# Minibinder design against a Phascolarctobacterium conserved domain protein

The target was a conserved domain protein from Phascolarctobacterium. Its site was a largely helical, nonpolar surface with an adjoining loop and lysines at one edge. All structures and binding effects described here were predicted by computation, and none was measured.

Target sequence: MSNEAHEIKVIMDCLKALEKNTIGGLPEKIQGDITTHAFIAAGSSFIPVPGASAAANVANIWAMYARINSDIGITFSKNILKTVASGVVANLGGYVVLLGAGELLKFIPVFGSFVGAAIESGIAYAITIVSAYVYIKAITLMARKRIDFNNEEKLQHEVDEILRNDKEEIKAMLKEAKNSYKPQK

Starting binder sequence: DNKFLLKIANLLNIAIEKVYEYGMDKKEAKVFMKLVKELAKMINKLHPNKELKDLIDELEEDIKDDDVSVDESFDLMKDTFKLMKKILLSN

This is the structural model for those sequences.
Amino acid sequence: MSNEAHEIKVIMDCLKALEKNTIGGLPEKIQGDITTHAFIAAGSSFIPVPGASAAANVANIWAMYARINSDIGITFSKNILKTVASGVVANLGGYVVLLGAGELLKFIPVFGSFVGAAIESGIAYAITIVSAYVYIKAITLMARKRIDFNNEEKLQHEVDEILRNDKEEIKAMLKEAKNSYKPQK
Amino acid sequence: DNKFLLKIANLLNIAIEKVYEYGMDKKEAKVFMKLVKELAKMINKLHPNKELKDLIDELEEDIKDDDVSVDESFDLMKDTFKLMKKILLSN
């Protein structure tokens, strides 16, 4: 099977899976890479370096995007991946703050330092899961619109459109991903 | 718990290796060195080790030194991970 046929098949499988608003239907290799980076983000949240932890999470996420690109068989420049990851993390962080004021933190039981650390790691886990969803959805929309993947400005545009237009969907996914996270299991 | 700290160390090491593979820059190297340093300090508090203390001091110095290369930063972090894993598995 040619590289182009493989890329198309993987992208179509991703598009089909994302209709269910979850990463659970994505190709197994892509799912595995997403969950690995989500656990990295969660694990890193236990290291108390507030400014460095946020910057490290952005780096973890653009490396995840590079890995996803390799799994699909596409390439984007490092600079666009860093820019997209930074923007996605910033936007998702904003949604977590809004949800935390009303839903995520107010209704979550707190039990000493373990619960506090588990809340922080669960948020990092959720941001990583949803950032992968946003990225993959942007790629599938580019493919559906027949936009050449060499057009890197369109990648950022599609990501921004998803973040702006799918707000309620993204908030729901953040809650679900946070609630499904099981620390140290 | 040694098992928990070992898991964190392994996960952070994977992140560092992947970012290095895909093109770590100096700013990212400084960020990762800060995380490795703080993890090493947590482990050294639990299991004091002179060699680890020396690596923590080197990390602190190199974080402040703008002339340290990404390759040098990566090598220091790799050496620190090797020792941290040794300490956690031995105790």
């Amino acid at each position: 099977m040619s590289n182009e046929a493989h890329e198309i098949k993987v992208i179509m499988d991703c598009l089909k899976a994302l209709e269910k608003n979850t990463i659970g239907g994505l190709p197994e290799k892509i799912q595995g890479d997403i969950t690995t980076h989500a656990f990295i983000a969660a694990g890193s949240s236990f290291i108390p370096v507030p400014g460095a932890s946020a910057a490290a999470n952005v780096a973890n996420i653009w490396a995840m995007y590079a890995r996803i690109n390799s799994d699909i068989g596409i390439t984007f420049s490092k600079n666009i991946l860093k820019t997209v990851a930074s923007g996605v993390v910033a936007n998702l962080g904003g949604y977590v703050v809004l949800l935390g004021a009303g839903e995520l933190l107010k209704f979550i039981p707190v039990f000493g330092s373990f619960v506090g650390a588990a809340i922080e790691s669960g948020i990092a886990y959720a941001i990583t899961i949803v950032s992968a969803y946003v990225y993959i959805k942007a790629i599938t929309l580019m493919a559906r619109k027949r936009i050449d993947f060499n057009n890197e400005e369109k990648l950022q545009h599609e990501v921004d459109e998803i973040l702006r237009n799918d707000k309620e969907e993204i908030k729901a996914m953040l809650k679900e991903a946070k609630n499904s996270y099981k620390p140290q299991k | 718990d040694n098992k928990f700290l070992l898991k964190i160390a392994n996960l952070l090491n994977i992140a560092i290796e992947k970012v290095y593979e895909y093109g770590m820059d100096k700013k990212e190297a400084k960020v990762f060195m800060k995380l490795v340093k703080e993890l090493a300090k947590m482990i050294n508090k639990l299991h004091p080790n002179k060699e680890l203390k020396d690596l923590i001091d080197e990390l602190e110095e190199d974080i402040k030194d703008d002339d340290v290369s990404v390759d040098e930063s990566f090598d220091l972090m790799k050496d620190t991970f090797k020792l941290m894993k040794k300490i956690l598995l031995s105790n």

In the starting model, the binder's first helix ran from target Phe46 past Ile40 to Trp62, and its second helix returned across target Ala59, Ala55 and Val49. Each trial mutated the best binder so far, called the reference.

## The second helix and the target's alanine patch

Trial 1, with aspartate in place of Glu28 and threonine in place of Val31, was likely a setback. Binder Glu28 had hydrogen-bonded to target Trp62 and formed a salt bridge with target Lys82, while binder Val31 covered target Ala52, Ala55 and Ala56. The variant could not be placed reliably. A shorter acid may have fallen short of its partners, or a hydroxyl may have suited the alanines poorly.

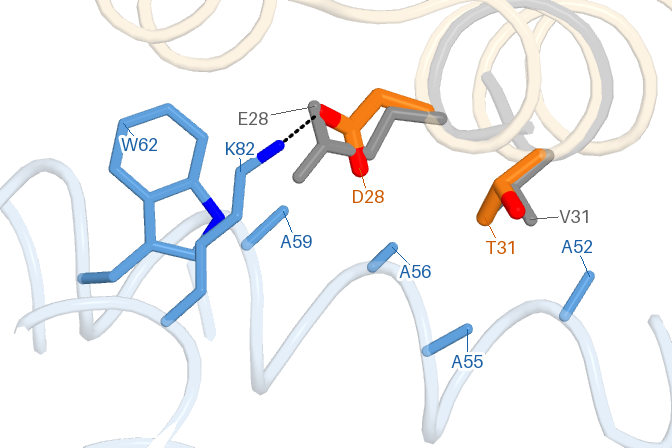
Threonine in place of Val31 and aspartate in place of Glu28 (old side chains gray, new orange), with target Ala55, Trp62 and Lys82 in blue. Dashes in these pictures mark polar contacts in a single prediction; only those that persist from model to model count as bonds in the text.

Trial 2 put phenylalanine in place of Val31 and methionine in place of Leu39, and the bottom line was much poorer predicted binding. No dependable complex emerged. Binder Leu39 had only grazed target Ile47, so a ring crowding the alanine patch seemed the likelier cause, though neither mutation was tested alone.

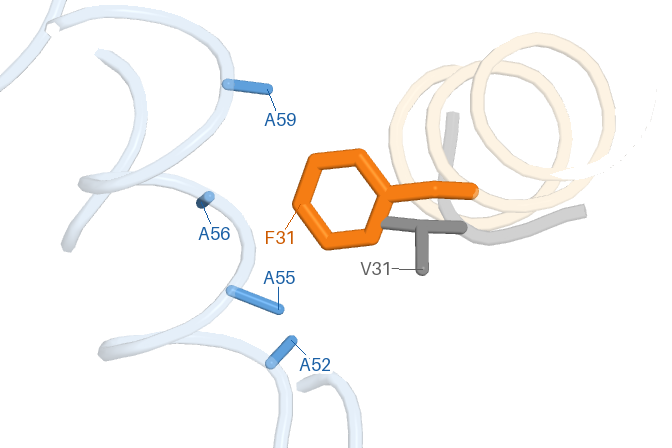
Phenylalanine in place of Val31, with target Ala52, Ala55, Ala56 and Ala59.

## The first helix around target Ile40

The trial 3 variant, with phenylalanine in place of Leu11 and methionine in place of Lys18, looked like a better binder than the reference in the prediction. Binder Phe11 lay against target Phe39 and Ile40, as the leucine had. Binder Lys18 had scarcely reached target Ala63, whereas the uncharged methionine settled against target His37, a possible source of the gain. Both mutations were carried forward.

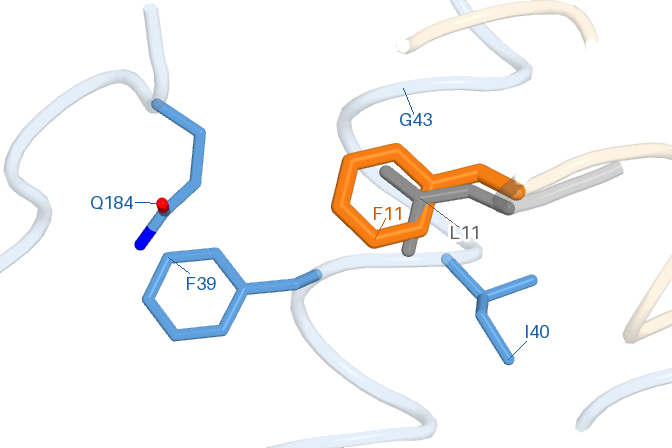
Phenylalanine in place of Leu11, with target Phe39, Ile40 and Gly43.

Trial 4 had tyrosine in place of Phe4 and valine in place of Ala15; predicted binding was greatly diminished. Binder Phe4 had rested on target Phe46, and binder Ala15 had lightly touched target Ile40. With the variant's position uncertain, either the added hydroxyl or the bulkier, less helix-friendly valine could have been responsible.

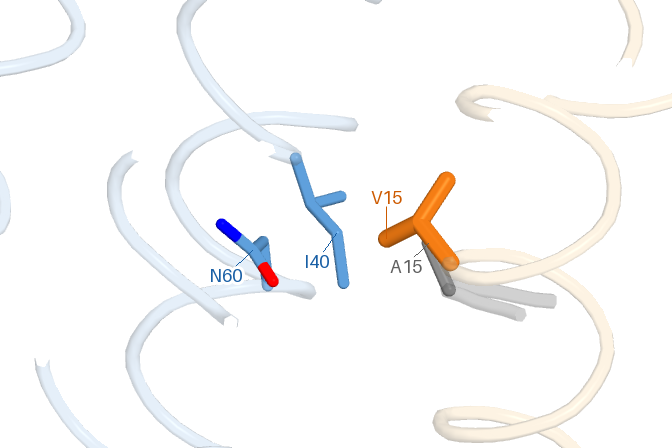
Valine in place of Ala15, with target Ile40 and Asn60.

## The polar contacts and the connecting loop

With methionine in place of Glu28 in trial 5, affinity was expected to decrease sharply. The model found no convincing placement. Methionine is about as long as glutamate but has no carboxylate to engage target Trp62 and Lys82, which suggested that nonpolar contact alone was insufficient here.

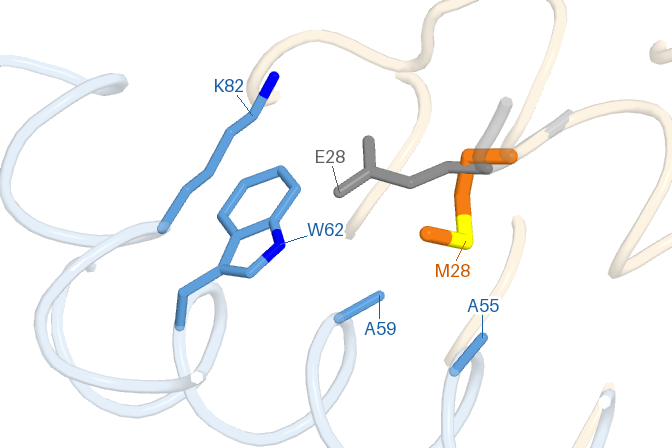
Methionine in place of Glu28, with target Ala59, Trp62 and Lys82.

Trial 6, with alanine in place of Lys7 and aspartate in place of Glu28, was likely a major setback. Binder Lys7, on the first helix, had donated a hydrogen bond to the backbone of target Lys185, which alanine's side chain cannot do. The new geometry was unresolved. Aspartate's shorter reach was again suspect, but it was never tested alone.

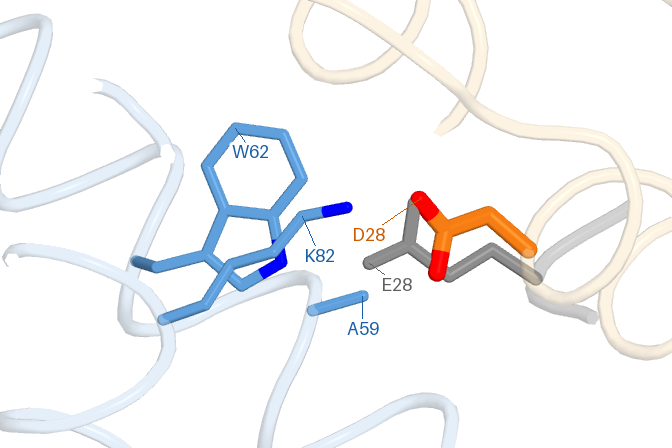
Aspartate in place of Glu28, with target Ala59, Trp62 and Lys82.

For serine in place of Leu12 and tyrosine in place of Gly23, the verdict of trial 7 was far poorer predicted binding. Binder Leu12 had brushed target Ser44 and Ile47, and the loop glycine had sat near target Trp62, Lys78 and Lys82. No trustworthy arrangement was found. Tyrosine may have strained a turn suited to glycine, or serine may have weakened the first helix.

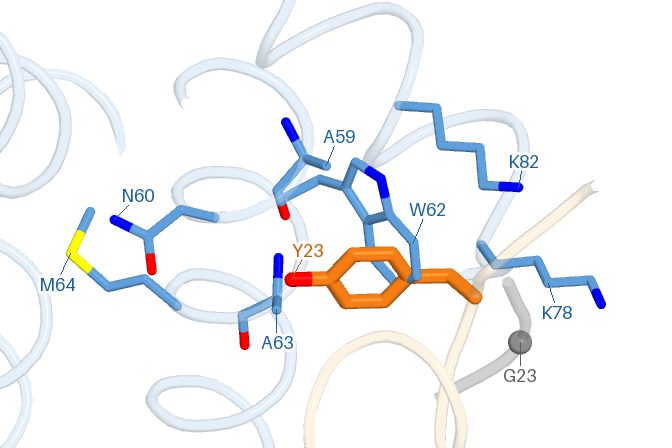
Tyrosine in place of Gly23, overlaid on the earlier pose, with target Trp62, Lys78 and Lys82.

## The first helix beside target Phe46 and Phe39

The trial 8 variant, with tryptophan in place of Ile8, was modelled as a worse binder than the reference. The isoleucine had contacted target Ile47, but the tryptophan leaned on target Phe46, which binder Phe4 lost as a partner. The large ring apparently displaced its neighbor. New contacts from binder Phe11 to target Gly43 and binder Tyr22 to target Arg67 did not compensate.

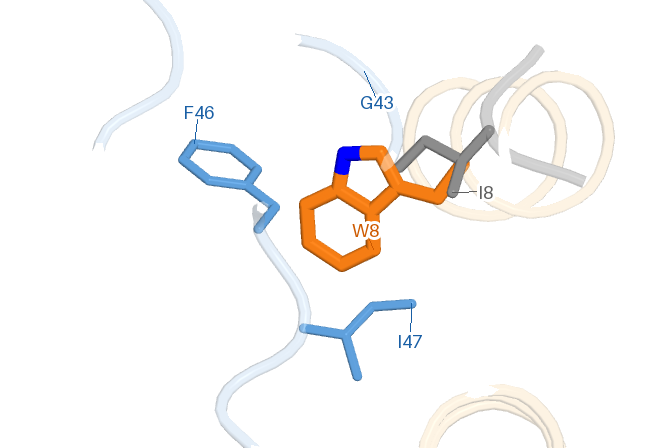
Tryptophan in place of Ile8, with target Gly43, Phe46 and Ile47.

Trial 9 put leucine back in place of Phe11; computed binding was enhanced. Leucine met the same target residues, Phe39 and Ile40, and binder Tyr22 gained contact with target Arg67, perhaps through a small shift of the helix. This became the reference. It differed from the start only by Met18, which pointed to methionine as the useful mutation in trial 3.

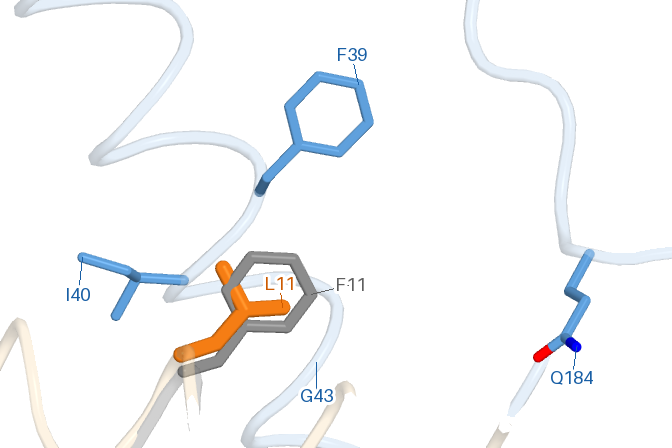
Leucine in place of Phe11, with target Phe39, Ile40 and Gly43.

## The surfaces around target Val49 and Trp62

Given isoleucine in place of Phe32 and leucine in place of Glu38 in trial 10, affinity was predicted to fall steeply. On the second helix, the phenylalanine had covered target Ala56 and Ala59, and the glutamate had lain against target Val49. The variant had no well-defined binding mode, so the loss of the ring and the loss of the charge both remained possible causes.

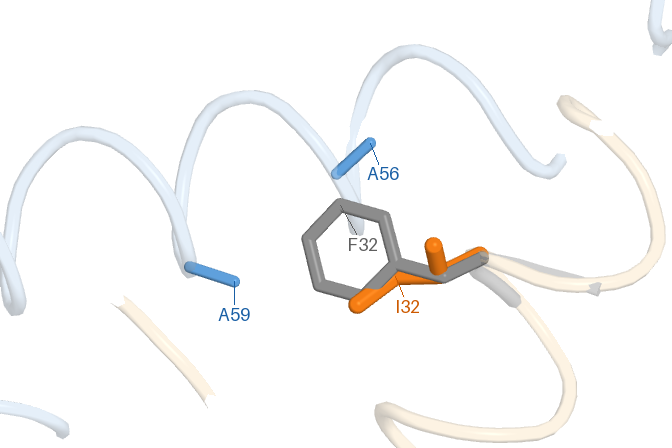
Isoleucine in place of Phe32, overlaid on the earlier pose, with target Ala56 and Ala59.

Trial 11, with lysine in place of Tyr22 and isoleucine in place of Met42, was likely a severe setback. The tyrosine had spread across target Trp62, Ala63, Ala66 and Arg67, and the methionine had met target Pro48. The model gave no firm placement. Lysine plausibly sacrificed aromatic packing and put positive charge near target Arg67, although the shorter isoleucine could also have contributed.

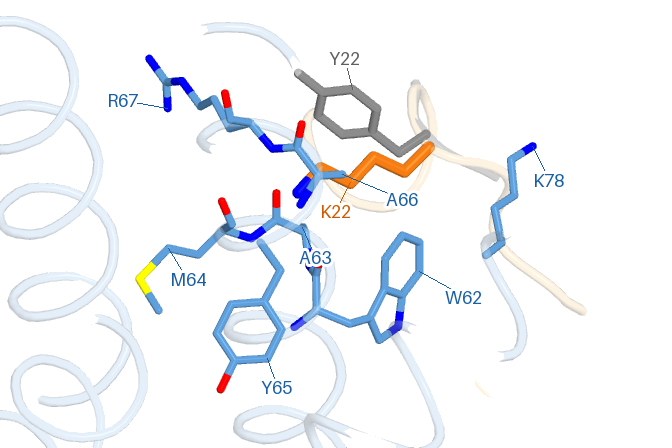
Lysine in place of Tyr22, overlaid on the earlier pose, with target Trp62, Ala66 and Arg67.

The bottom line on trial 12, phenylalanine in place of Tyr22, was essentially unaffected predicted binding. The ring still met target Trp62, Ala66 and Arg67, though no longer Ala63, suggesting that the hydroxyl mattered little. The reference kept tyrosine.

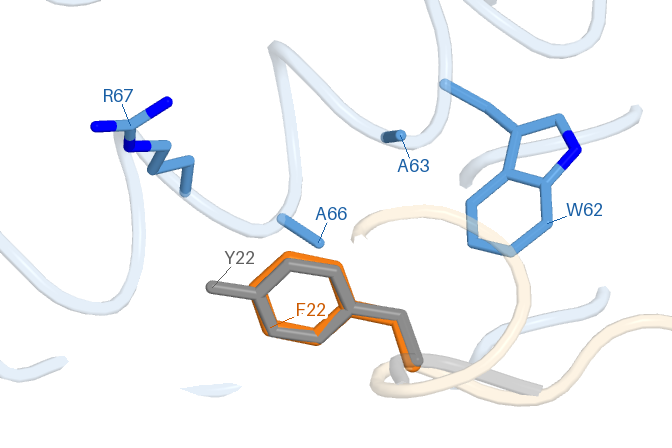
Phenylalanine in place of Tyr22, with target Trp62, Ala63, Ala66 and Arg67.

The trial 13 variant, with phenylalanine in place of Tyr22 and glutamate in place of Leu35, looked like a far worse binder than the reference in the prediction. It could not be positioned with confidence. Since phenylalanine alone had been neutral, the evidence pointed to glutamate, which presumably brought a charge to where binder Leu35 had nestled against target Ile47 and Val49.

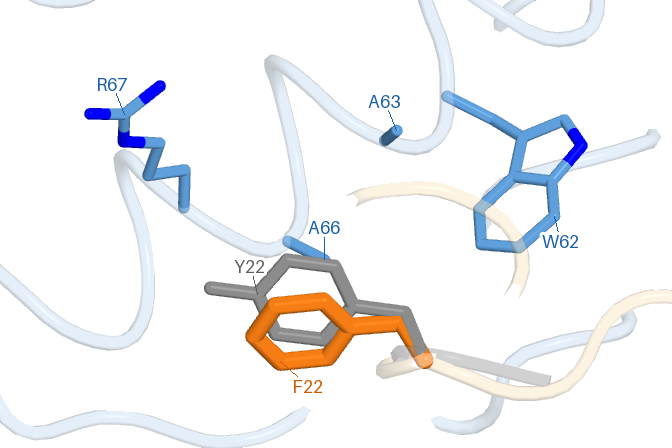
Phenylalanine in place of Tyr22, overlaid on the earlier pose, with target Trp62, Ala66 and Arg67.

## The margins of the interface

Trial 14 had glutamine in place of Asp1 and glutamate in place of Leu12; modelled binding was strongly diminished. Binder Asp1 had made no lasting target contact, and binder Leu12 had only skimmed target Ser44 and Ile47. Those contacts explained little, and the variant's placement was uncertain, but a charge near the nonpolar interface may have been costly.

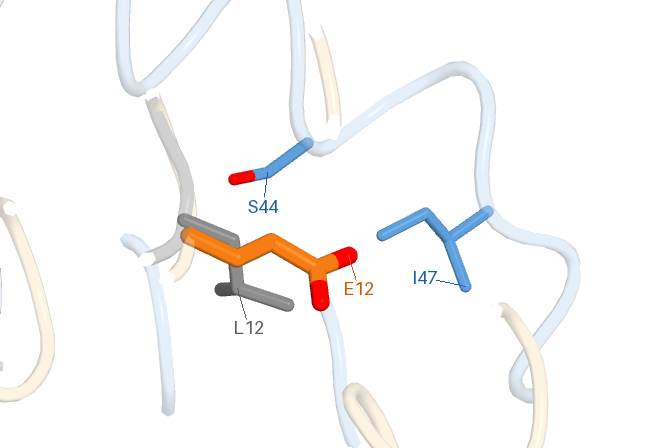
Glutamate in place of Leu12, overlaid on the earlier pose, with target Ser44 and Ile47.

With valine in place of both Phe4 and Ile14 in trial 15, affinity was expected to decrease. Binder Val14 preserved the contact with target Ile40, but binder Val4 no longer reached target Phe46. The missing contact between aromatic rings was the likelier explanation, although the mutations were not separated.

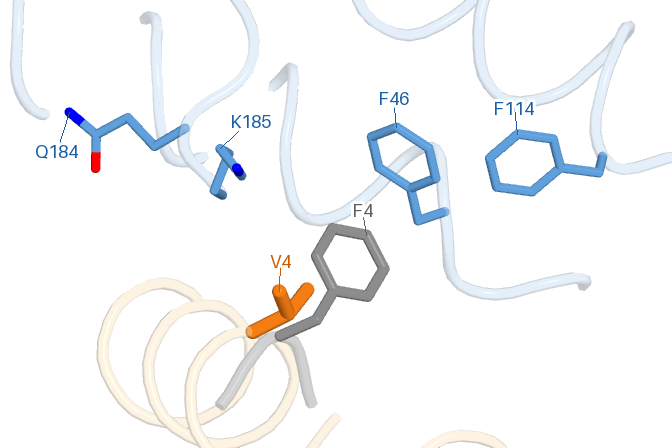
Valine in place of Phe4, with target Phe46, Phe114, Gln184 and Lys185.

Trial 16, with tyrosine in place of Gly23 and tryptophan in place of Leu39, was likely a large setback. Both original residues had made only glancing contact, the glycine around target Lys78 and the leucine at target Ile47. No credible complex resulted. Either large ring might have distorted the binder or obstructed its approach.

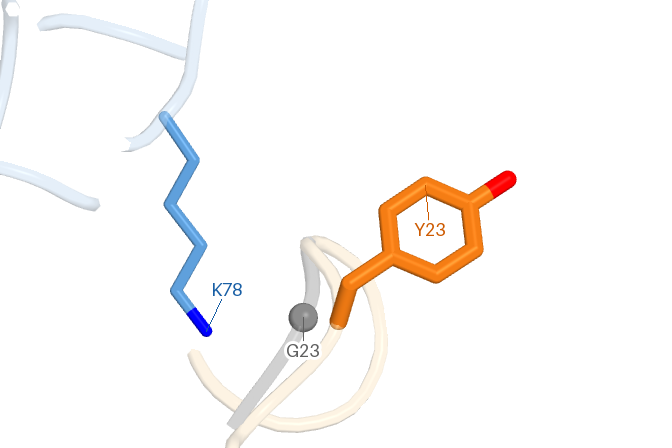
Tyrosine in place of Gly23, with target Lys78.

For alanine in place of Met18 and glutamate in place of Leu89, the verdict of trial 17 was improved predicted binding. In the reference, binder Met18 had rested against target Arg67, whereas alanine only brushed target His37, Ala63 and Arg67. Binder position 89, on the fourth helix, had no steady target contact before or after, and binder Tyr22 lost contact with target Ala63. The contacts did not explain the gain, and neither mutation could be credited alone. Both were kept.

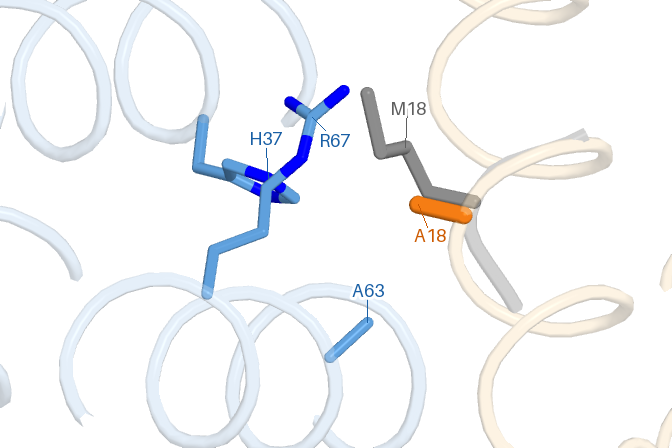
Alanine in place of Met18, with target His37, Ala63 and Arg67.

## The whole interface

The best design came from trial 17 and was predicted to bind far better than the start. It differed only by alanine in place of Lys18 and glutamate in place of Leu89.

Final binder sequence: DNKFLLKIANLLNIAIEAVYEYGMDKKEAKVFMKLVKELAKMINKLHPNKELKDLIDELEEDIKDDDVSVDESFDLMKDTFKLMKKILESN

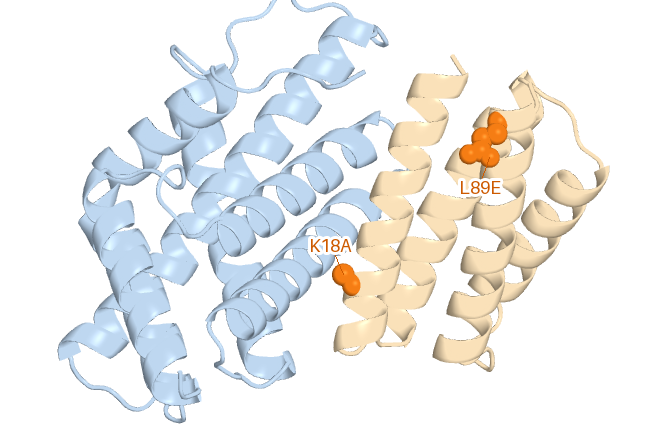
The final complex, with the target pale blue, the binder pale orange and the side chains that differ from the start as orange spheres.

The predictions favored a nonpolar binder face with closely fitted side chains. On the first helix, that meant aromatic Phe4 for target Phe46, aliphatic Ile8 for target Ile47, Leu11 for target Phe39 and Ile40, and tyrosine or phenylalanine at position 22 for target Trp62 and Arg67. On the second, binder Val31 and Phe32 covered the alanine patch, and nonpolar Leu35 met target Ile47 and Val49. At the polar edge, the models favored glutamate at binder position 28, engaging target Trp62, Lys78 and Lys82, with binder Asp25 and the Gly23 backbone also meeting those lysines.

The predictions argued against larger rings at binder positions 8 and 11, removing the acid at 28 and adding one at 35. With less certainty, because the mutations came in pairs, they also disfavored a shorter acid at 28, a small side chain at 4, polar residues at 12, lysine at 22 and extra bulk at 15, 23 or 31.